Scientist: The target is a DUF1496 domain-containing protein from Acinetobacter: MMLGLIIFSPMAHAKNETWLAGTRYKGQLTIPMGNQTLLWKCNGSVCRVSGSFTHTLSLEACQALVKRTGPLRFFKNTQGKIWTYNSKELAECNKTAR

The starting antibody Fv, numbered sequentially along each chain, is: VH: QVQLVQSGAEVKKPGASVKVSCKAFGYTFTHNNNHWVRQAPGQGLEWVGWIHLGNGKTNYAQKFQGRVTMTRDTSISTAYMELSRLRSDDTAVYYCARPSEEEDALDIWGQGTMVTVSS VL: DIQMTQSPSSVSASVGDRVTIACRASESVFVLLNWYQQRPGKAPQLLIYAATFRESGVPSRFSGSGSGTDFTLTINSLQPEDFATYYCQQSLGEKPTFGGGTKLEIK

Computed backbone of the complex, before any changes:
Amino acid sequence: MMLGLIIFSPMAHAKNETWLAGTRYKGQLTIPMGNQTLLWKCNGSVCRVSGSFTHTLSLEACQALVKRTGPLRFFKNTQGKIWTYNSKELAECNKTAR
Amino acid sequence: QVQLVQSGAEVKKPGASVKVSCKAFGYTFTHNNNHWVRQAPGQGLEWVGWIHLGNGKTNYAQKFQGRVTMTRDTSISTAYMELSRLRSDDTAVYYCARPSEEEDALDIWGQGTMVTVSS
Amino acid sequence: DIQMTQSPSSVSASVGDRVTIACRASESVFVLLNWYQQRPGKAPQLLIYAATFRESGVPSRFSGSGSGTDFTLTINSLQPEDFATYYCQQSLGEKPTFGGGTKLEIK
């Protein structure tokens, strides 16, 4: 009987949500967050990451990202949640930038 | 690759309902929203709503609120849009579409389902 | 809701021409603006995403520009297959919205 590693391989391709962040950063960023490692792909306008997230946004993830990219213009998911410069959450996230 | 295949054309009378299906082929059915977009003959694209395929949350355009119901059956990778109390101005091609796993834009579209509402 | 306004509604042009299509949002959508091409009788196809990035397989004669509220699609050296209708669409809000479309016709 094969252990859960084979079962987990299909879960490694299962993605529940995508987060998008507005930034001029370009490149890839590997950022630890809890027991996960997030691979952000940034094209100079938007950074994106996909994974098994809830459909809400994570302040922890945002804060970890801005320490590498600098302040974000926005942070959103694909299900209607967005933080912009008028959002308490994005303001809090950007305080940790630099 | 993800491919979206829709059910066939429908002809309905005013006051009836129509249910259009959209079957996904591929392994990523549950991770994104499925959007429905319609286009009346000679007109532009009009967003109807979306359903999140993983959790069933829906969001409908205001003009369809109360007349549209979007559902999904994850066991057969199929999304549905049901539009009730049909009127002649509901005559349109109805598309399902979804973003790819790596972008927010709608990069995968079904072939469209013509729904004709006539007396 | 964020309203998207396209101009012009139609344009006549010849093969080889340069065509510019404008899209304006009623409020800032940052770079979250997509462009679609729809050929007669076909489903729309994604052309440009995030204002400026070409979808895979899209020829380099297509380019997008802009951010905030004002966006432009440019087609350099128009080809016969480019006669179609073009739509912009914002993806910032919970409810995406499309522009009214620009029909590109052969002169």

Everything we say about structures and binding comes from computed predictions, not measurements.

What does heavy His31→Asp/Asn33→Leu do in the first round?

Colleague: Predicted binding is weaker. At the start, heavy His31 rests against target Lys15 and Asn16, and heavy Asn33 hydrogen-bonds to the backbone of target Thr78. A leucine side chain cannot make that bond, which may matter, but the variant has no reliable pose to inspect.

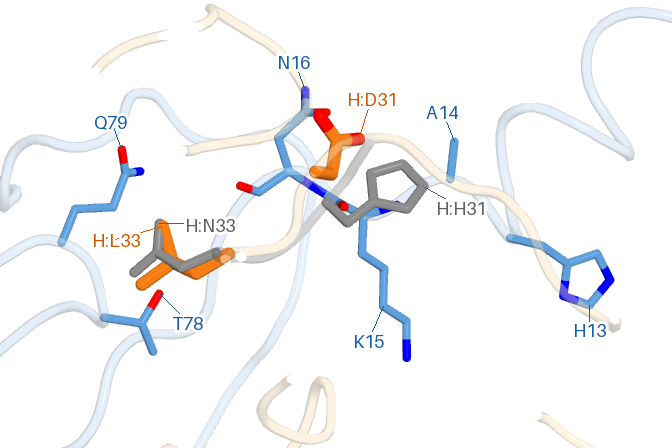
Heavy His31→Asp/Asn33→Leu overlaid on the starting pose near target Lys15, Asn16 and Thr78, with old side chains gray, new ones orange and target residues blue. Each close-up shows one of several predicted models, with close polar atoms joined by dashes; the description keeps to bonds found in a majority of the models.

Scientist: And heavy His52→Ala with light Val31→Thr?

Colleague: This also weakens predicted binding, so the start remains the current lead. Heavy His52 lies against target Gln79, while light Val31 only grazes target Ser45 and Val46. Losing the histidine ring could cost packing, though the variant's placement is uncertain.

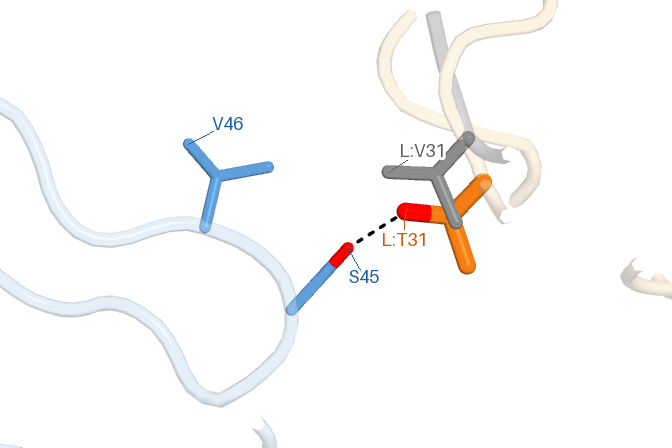
Light Val31→Thr beside target Ser45 and Val46.

Scientist: What about heavy Glu103→Asp/Asp104→Glu?

Colleague: Predicted binding is much stronger, and this becomes the current lead. In CDR-H3, Asp104 touches target Leu20; glutamate, one carbon longer, also reaches target Thr78 and forms a salt bridge with target Lys76. Heavy 103 trades a faint contact with target Arg48 for one with Leu20, and heavy Glu102 loses its backbone hydrogen bond to that arginine. With charge unchanged, reach is a plausible explanation, but neither mutation is tested alone.

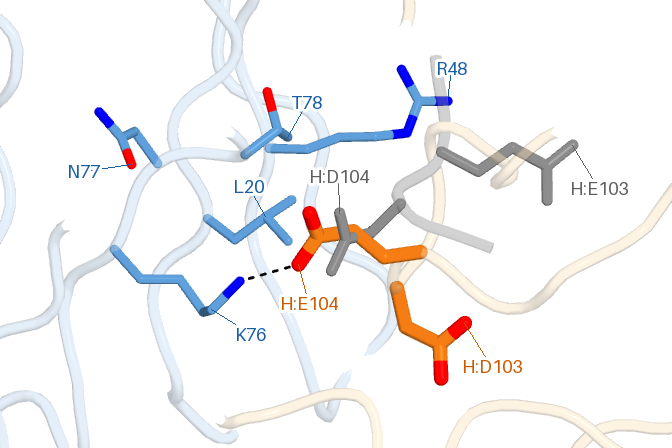
Heavy Glu103→Asp/Asp104→Glu with target Leu20, Arg48, Lys76 and Thr78.

Scientist: How does heavy His52→Tyr with light Phe30→Gln fare?

Colleague: It gives much weaker predicted binding. Heavy Tyr52 still touches target Gln79 and bonds to the backbone of target Asn16, but the hydrogen bonds from heavy His52 and Asn55 to Gln79 disappear. Light Gln30 keeps target Arg73 and Phe74 but loses Thr84, perhaps for lack of a broad aromatic face.

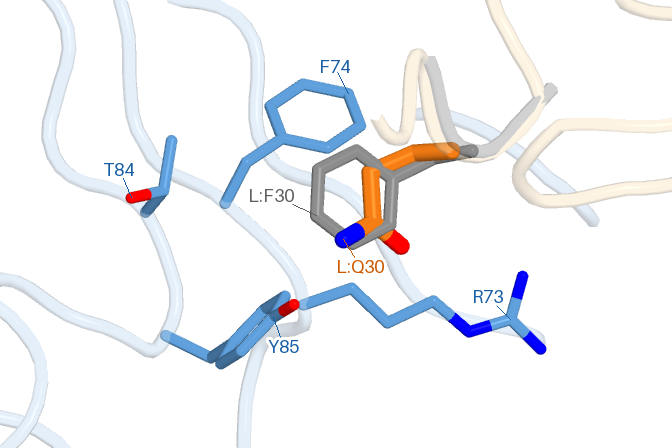
Light Phe30→Gln near target Arg73, Phe74, Thr84 and Tyr85.

Scientist: What happens with heavy Asn33→Pro/Asn55→Phe?

Colleague: Binding is predicted to be much weaker. In the current lead, these asparagines hydrogen-bond to the target's Thr78 backbone and Gln79, respectively. Neither new side chain can do that, and proline may also distort CDR-H1. Without a dependable pose, this remains inference.

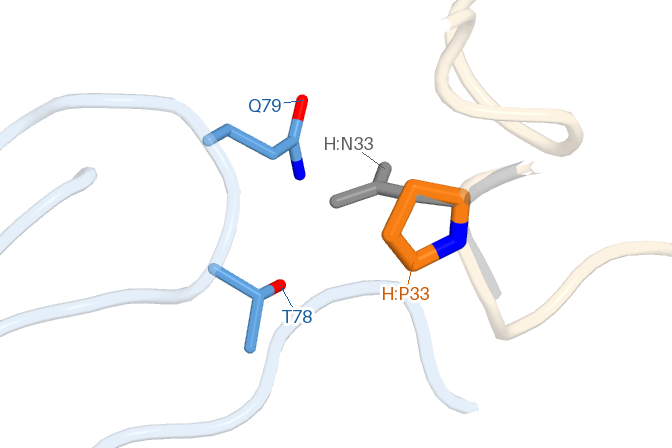
Heavy Asn33→Pro overlaid on the earlier pose near target Thr78 and Gln79.

Scientist: And heavy Thr28→Asn with light Ser91→Asp?

Colleague: Predicted binding comes out weaker. Heavy 28 has no consistent target contact either way, and light 91 stays at the fringe of target Lys76. Elsewhere, heavy Glu102 loses a salt bridge with target Arg48, and light Val31 loses its packing against target Ser45, so the effect may be indirect.

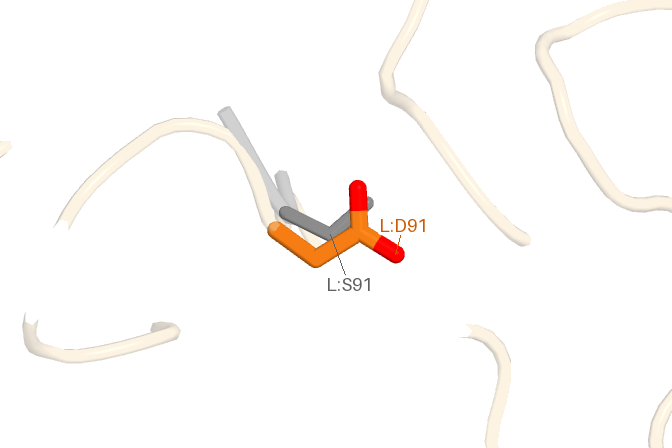
Light Ser91→Asp, with no target residue near enough to show.

Scientist: This round combines heavy His31→Tyr/Asp103→Tyr with light Leu32→Arg. What follows?

Colleague: Much weaker predicted binding. Both heavy positions make only glancing contacts in the current lead, whereas light Leu32 sits against target Phe74. A charged arginine may suit that nonpolar contact poorly, but with three mutations and no trustworthy pose, the cause stays open.

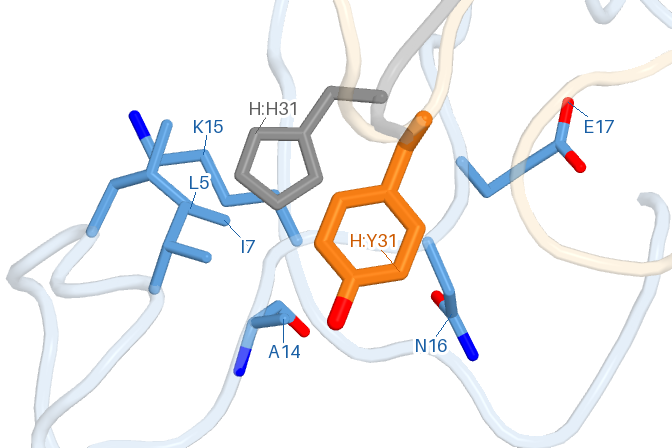
Heavy His31→Tyr overlaid on the earlier pose near target Lys15, Asn16 and Glu17.

Scientist: What about heavy Trp50→Pro/Glu102→Lys with light Ser91→Asp?

Colleague: Again predicted binding is much weaker, and the complex cannot be placed with confidence. Proline removes the large ring resting on target Gln79, and lysine reverses the charge that pairs with target Arg48. Either could hurt. Light Ser91 only skims target Lys76 beforehand.

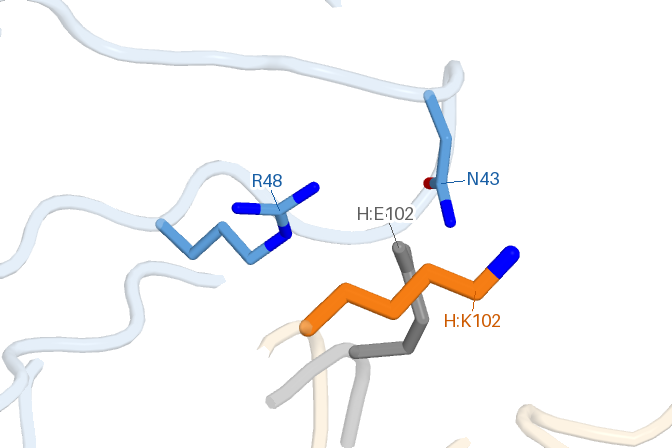
Heavy Glu102→Lys overlaid on the earlier pose near target Asn43 and Arg48.

Scientist: And light Phe53→His/Glu94→Lys?

Colleague: Predicted binding is stronger, and both mutations join the current lead. In CDR-L2, His53 keeps a ring against target Asn43 and adds a hydrogen bond to target Ser45, which phenylalanine's side chain cannot offer. Light 94 touches target Gly80 with either charge, while heavy Lys57 loses a bond to the target's Gln79 backbone. A polar ring seems to suit this patch, although the lysine may contribute.

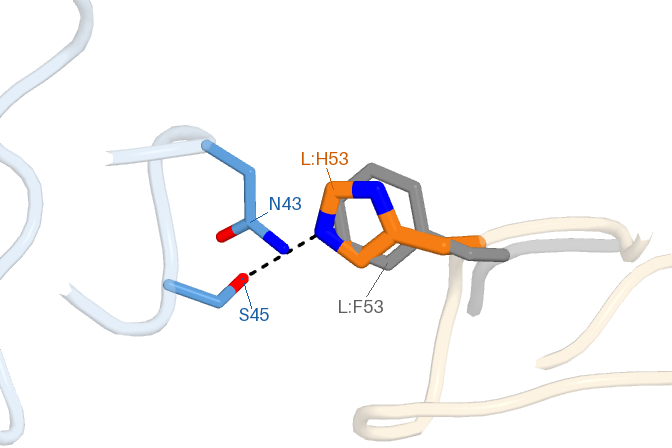
Light Phe53→His beside target Asn43 and Ser45.

Scientist: What comes of heavy Asp103→Phe/Glu104→Leu with light Ala50→Ser?

Colleague: Stronger predicted binding, making this the current lead. Heavy Asp103 hardly reaches the target, but Phe103 spreads across target Lys41, Asn43, Val46 and Arg48. Heavy Leu104 gives up the salt bridge, keeps target Leu20 and Thr78, and adds Thr18. Light 50 goes from brushing target Ser45 to hydrogen-bonding with Asn43.

The pose also shifts, bringing heavy His31 against target Lys15 and giving heavy Glu101 a backbone bond to target Arg48. Lysine and arginine have long carbon stems that a ring can lie on, so added packing may outweigh the lost charge pair.

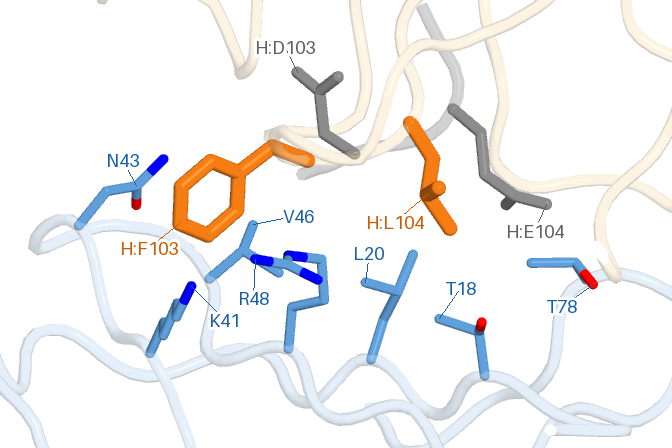
Heavy Asp103→Phe/Glu104→Leu among target Thr18, Leu20, Lys41, Val46 and Arg48.

Scientist: How about heavy Phe103→Lys with light Leu32→Phe?

Colleague: That makes predicted binding much weaker. Lysine replaces the ring beside target Lys41 and Arg48, and phenylalanine may crowd the spot where light Leu32 meets target Phe74 and Lys76. No reliable pose emerges to distinguish these possibilities.

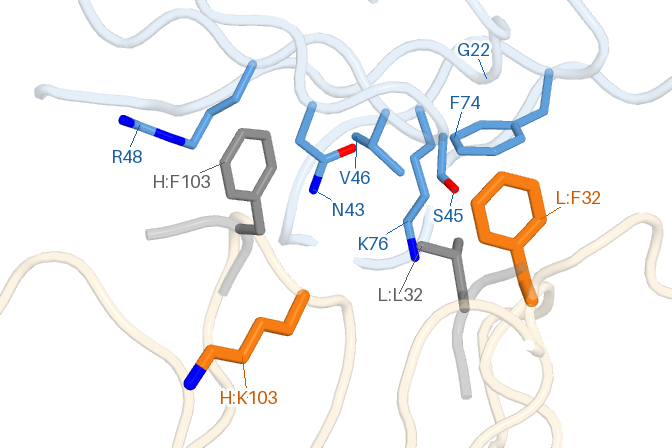
Heavy Phe103→Lys and light Leu32→Phe near target Val46, Arg48, Phe74 and Lys76.

Scientist: And heavy Phe103→Tyr/Leu104→His?

Colleague: Predicted binding is much weaker here too. Despite adding only a hydroxyl, heavy Tyr103 leaves the phenylalanine's patch and merely grazes target Leu20. Heavy His104 bonds to target Lys76 but loses Thr18. Heavy Glu101 switches its backbone bond from target Arg48 to Thr18, and heavy Glu102 settles against Arg48. Heavy Asn55 and light Ser50 also lose their hydrogen bonds, suggesting a disturbance well beyond the mutated loop.

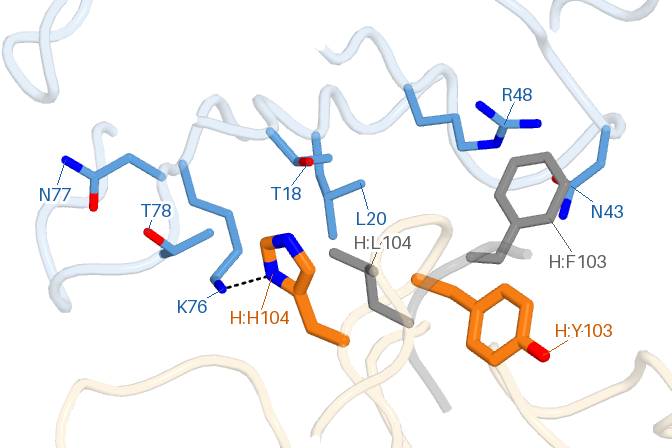
Heavy Phe103→Tyr/Leu104→His with target Thr18, Leu20, Arg48 and Lys76.

Scientist: What does heavy Phe103→Arg/Leu104→Asp with light Lys94→Glu do?

Colleague: Predicted binding is about the same, so the current lead stays. Heavy Arg103 only brushes target Arg48, heavy Asp104 retains just target Leu20, and light Ser50 loses its bond. Light 94 still touches target Gly80. New contacts may compensate: heavy His31 makes a backbone bond to target Thr18, while heavy Asn32 and Lys57 meet target Thr78 and Gln79, respectively.

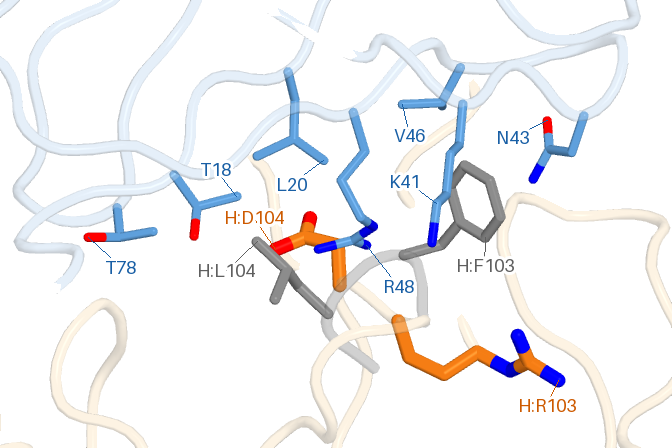
Heavy Phe103→Arg/Leu104→Asp near target Leu20, Lys41 and Arg48.

Scientist: And heavy Glu101→Ser with light Tyr49→Phe/Leu92→Ile?

Colleague: The prediction is weaker binding, which the contacts don't explain. Heavy 101 keeps its backbone bond to target Arg48, and light 49, in the framework, still skims target Asn43. Light Ile92 even adds target Phe74 and Lys76 to the existing Ile82 contact.

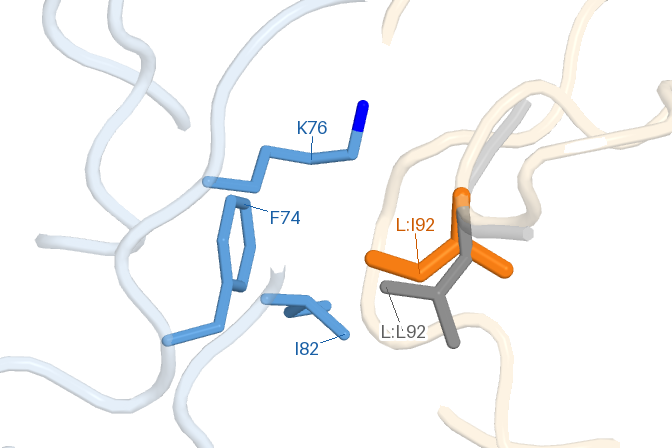
Light Leu92→Ile beside target Phe74, Lys76 and Ile82.

Scientist: What about heavy His31→Asp/Asn33→Leu, now with light Thr52→Ser?

Colleague: Predicted binding is weaker than the current lead's. Heavy Asp31 keeps target Lys15 and Asn16 and bonds to the latter's backbone, but loses histidine's packing and hydrogen bond with target Ser50. Heavy Leu33 touches target Thr78 without asparagine's bond to its backbone. Light 52 remains marginal near target Ser45. Together with the first round, this points to the heavy pair.

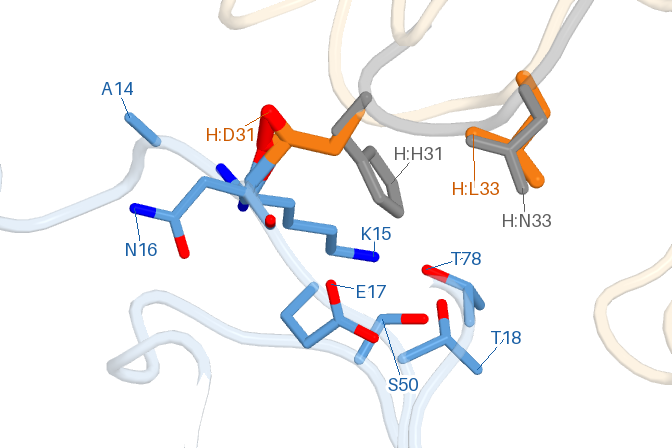
Heavy His31→Asp/Asn33→Leu with target Lys15, Asn16, Ser50 and Thr78.

Scientist: And heavy Asn32→Tyr with light Ser50→Lys?

Colleague: These give much weaker predicted binding. Heavy Asn32 lightly touches target Thr18 and Thr78, and light Ser50 hydrogen-bonds to target Asn43. Both replacements are considerably larger and may not fit, though the pose is too uncertain to tell.

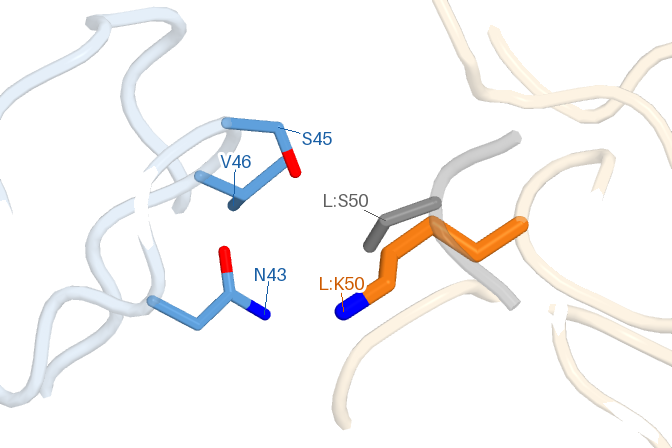
Light Ser50→Lys near target Asn43, Ser45 and Val46.

Scientist: Which design comes out best overall?

Colleague: The one from round ten, with much stronger predicted binding than the start and a confidently modelled interface. Relative to the start, it carries heavy Glu103→Phe/Asp104→Leu and light Ala50→Ser/Phe53→His/Glu94→Lys.

Its sequence is: VH: QVQLVQSGAEVKKPGASVKVSCKAFGYTFTHNNNHWVRQAPGQGLEWVGWIHLGNGKTNYAQKFQGRVTMTRDTSISTAYMELSRLRSDDTAVYYCARPSEEFLALDIWGQGTMVTVSS VL: DIQMTQSPSSVSASVGDRVTIACRASESVFVLLNWYQQRPGKAPQLLIYSATHRESGVPSRFSGSGSGTDFTLTINSLQPEDFATYYCQQSLGKKPTFGGGTKLEIK

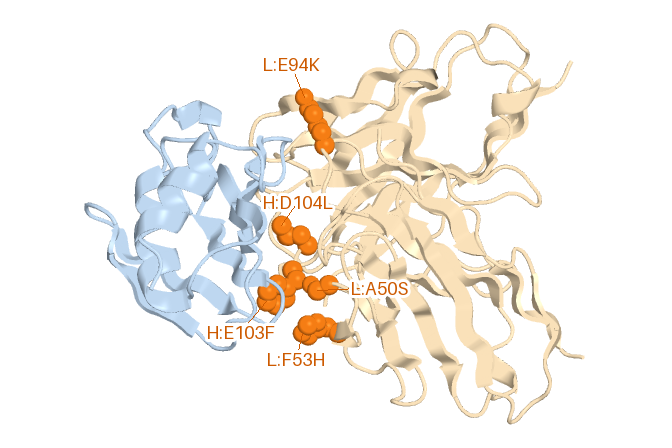
The whole final complex, with the target pale blue, the binder pale orange and side chains differing from the start as orange spheres.

Scientist: So what does this target want from a binder?

Colleague: The predictions favor nonpolar packing supported by well-placed hydrogen bonds. In CDR-H3, that means phenylalanine at heavy 103 across target Lys41, Asn43, Val46 and Arg48, with leucine at heavy 104 against target Leu20. Arginine and aspartate there fare similarly alongside light Glu94, so more than one arrangement seems workable.

Elsewhere on the heavy chain, they favor His31 and Asn33 as hydrogen-bond partners for target Ser50 and the Thr78 backbone, and heavy Trp50, His52 and Asn55 around target Gln79. On the light chain, they favor hydrophobic Phe30, Leu32 and Leu92 over the target's Phe74 and Ile82 surface, with small, polar light Ser50 and the light His53 ring beside target Asn43.

The combinations to avoid, by these predictions, remove those hydrogen bonds, put proline at heavy 33 or 50, bring large side chains to light 32 or 50, put aspartate at light 91, or pair heavy Tyr103 with His104. Because every round changes several residues, each single-position preference remains an inference.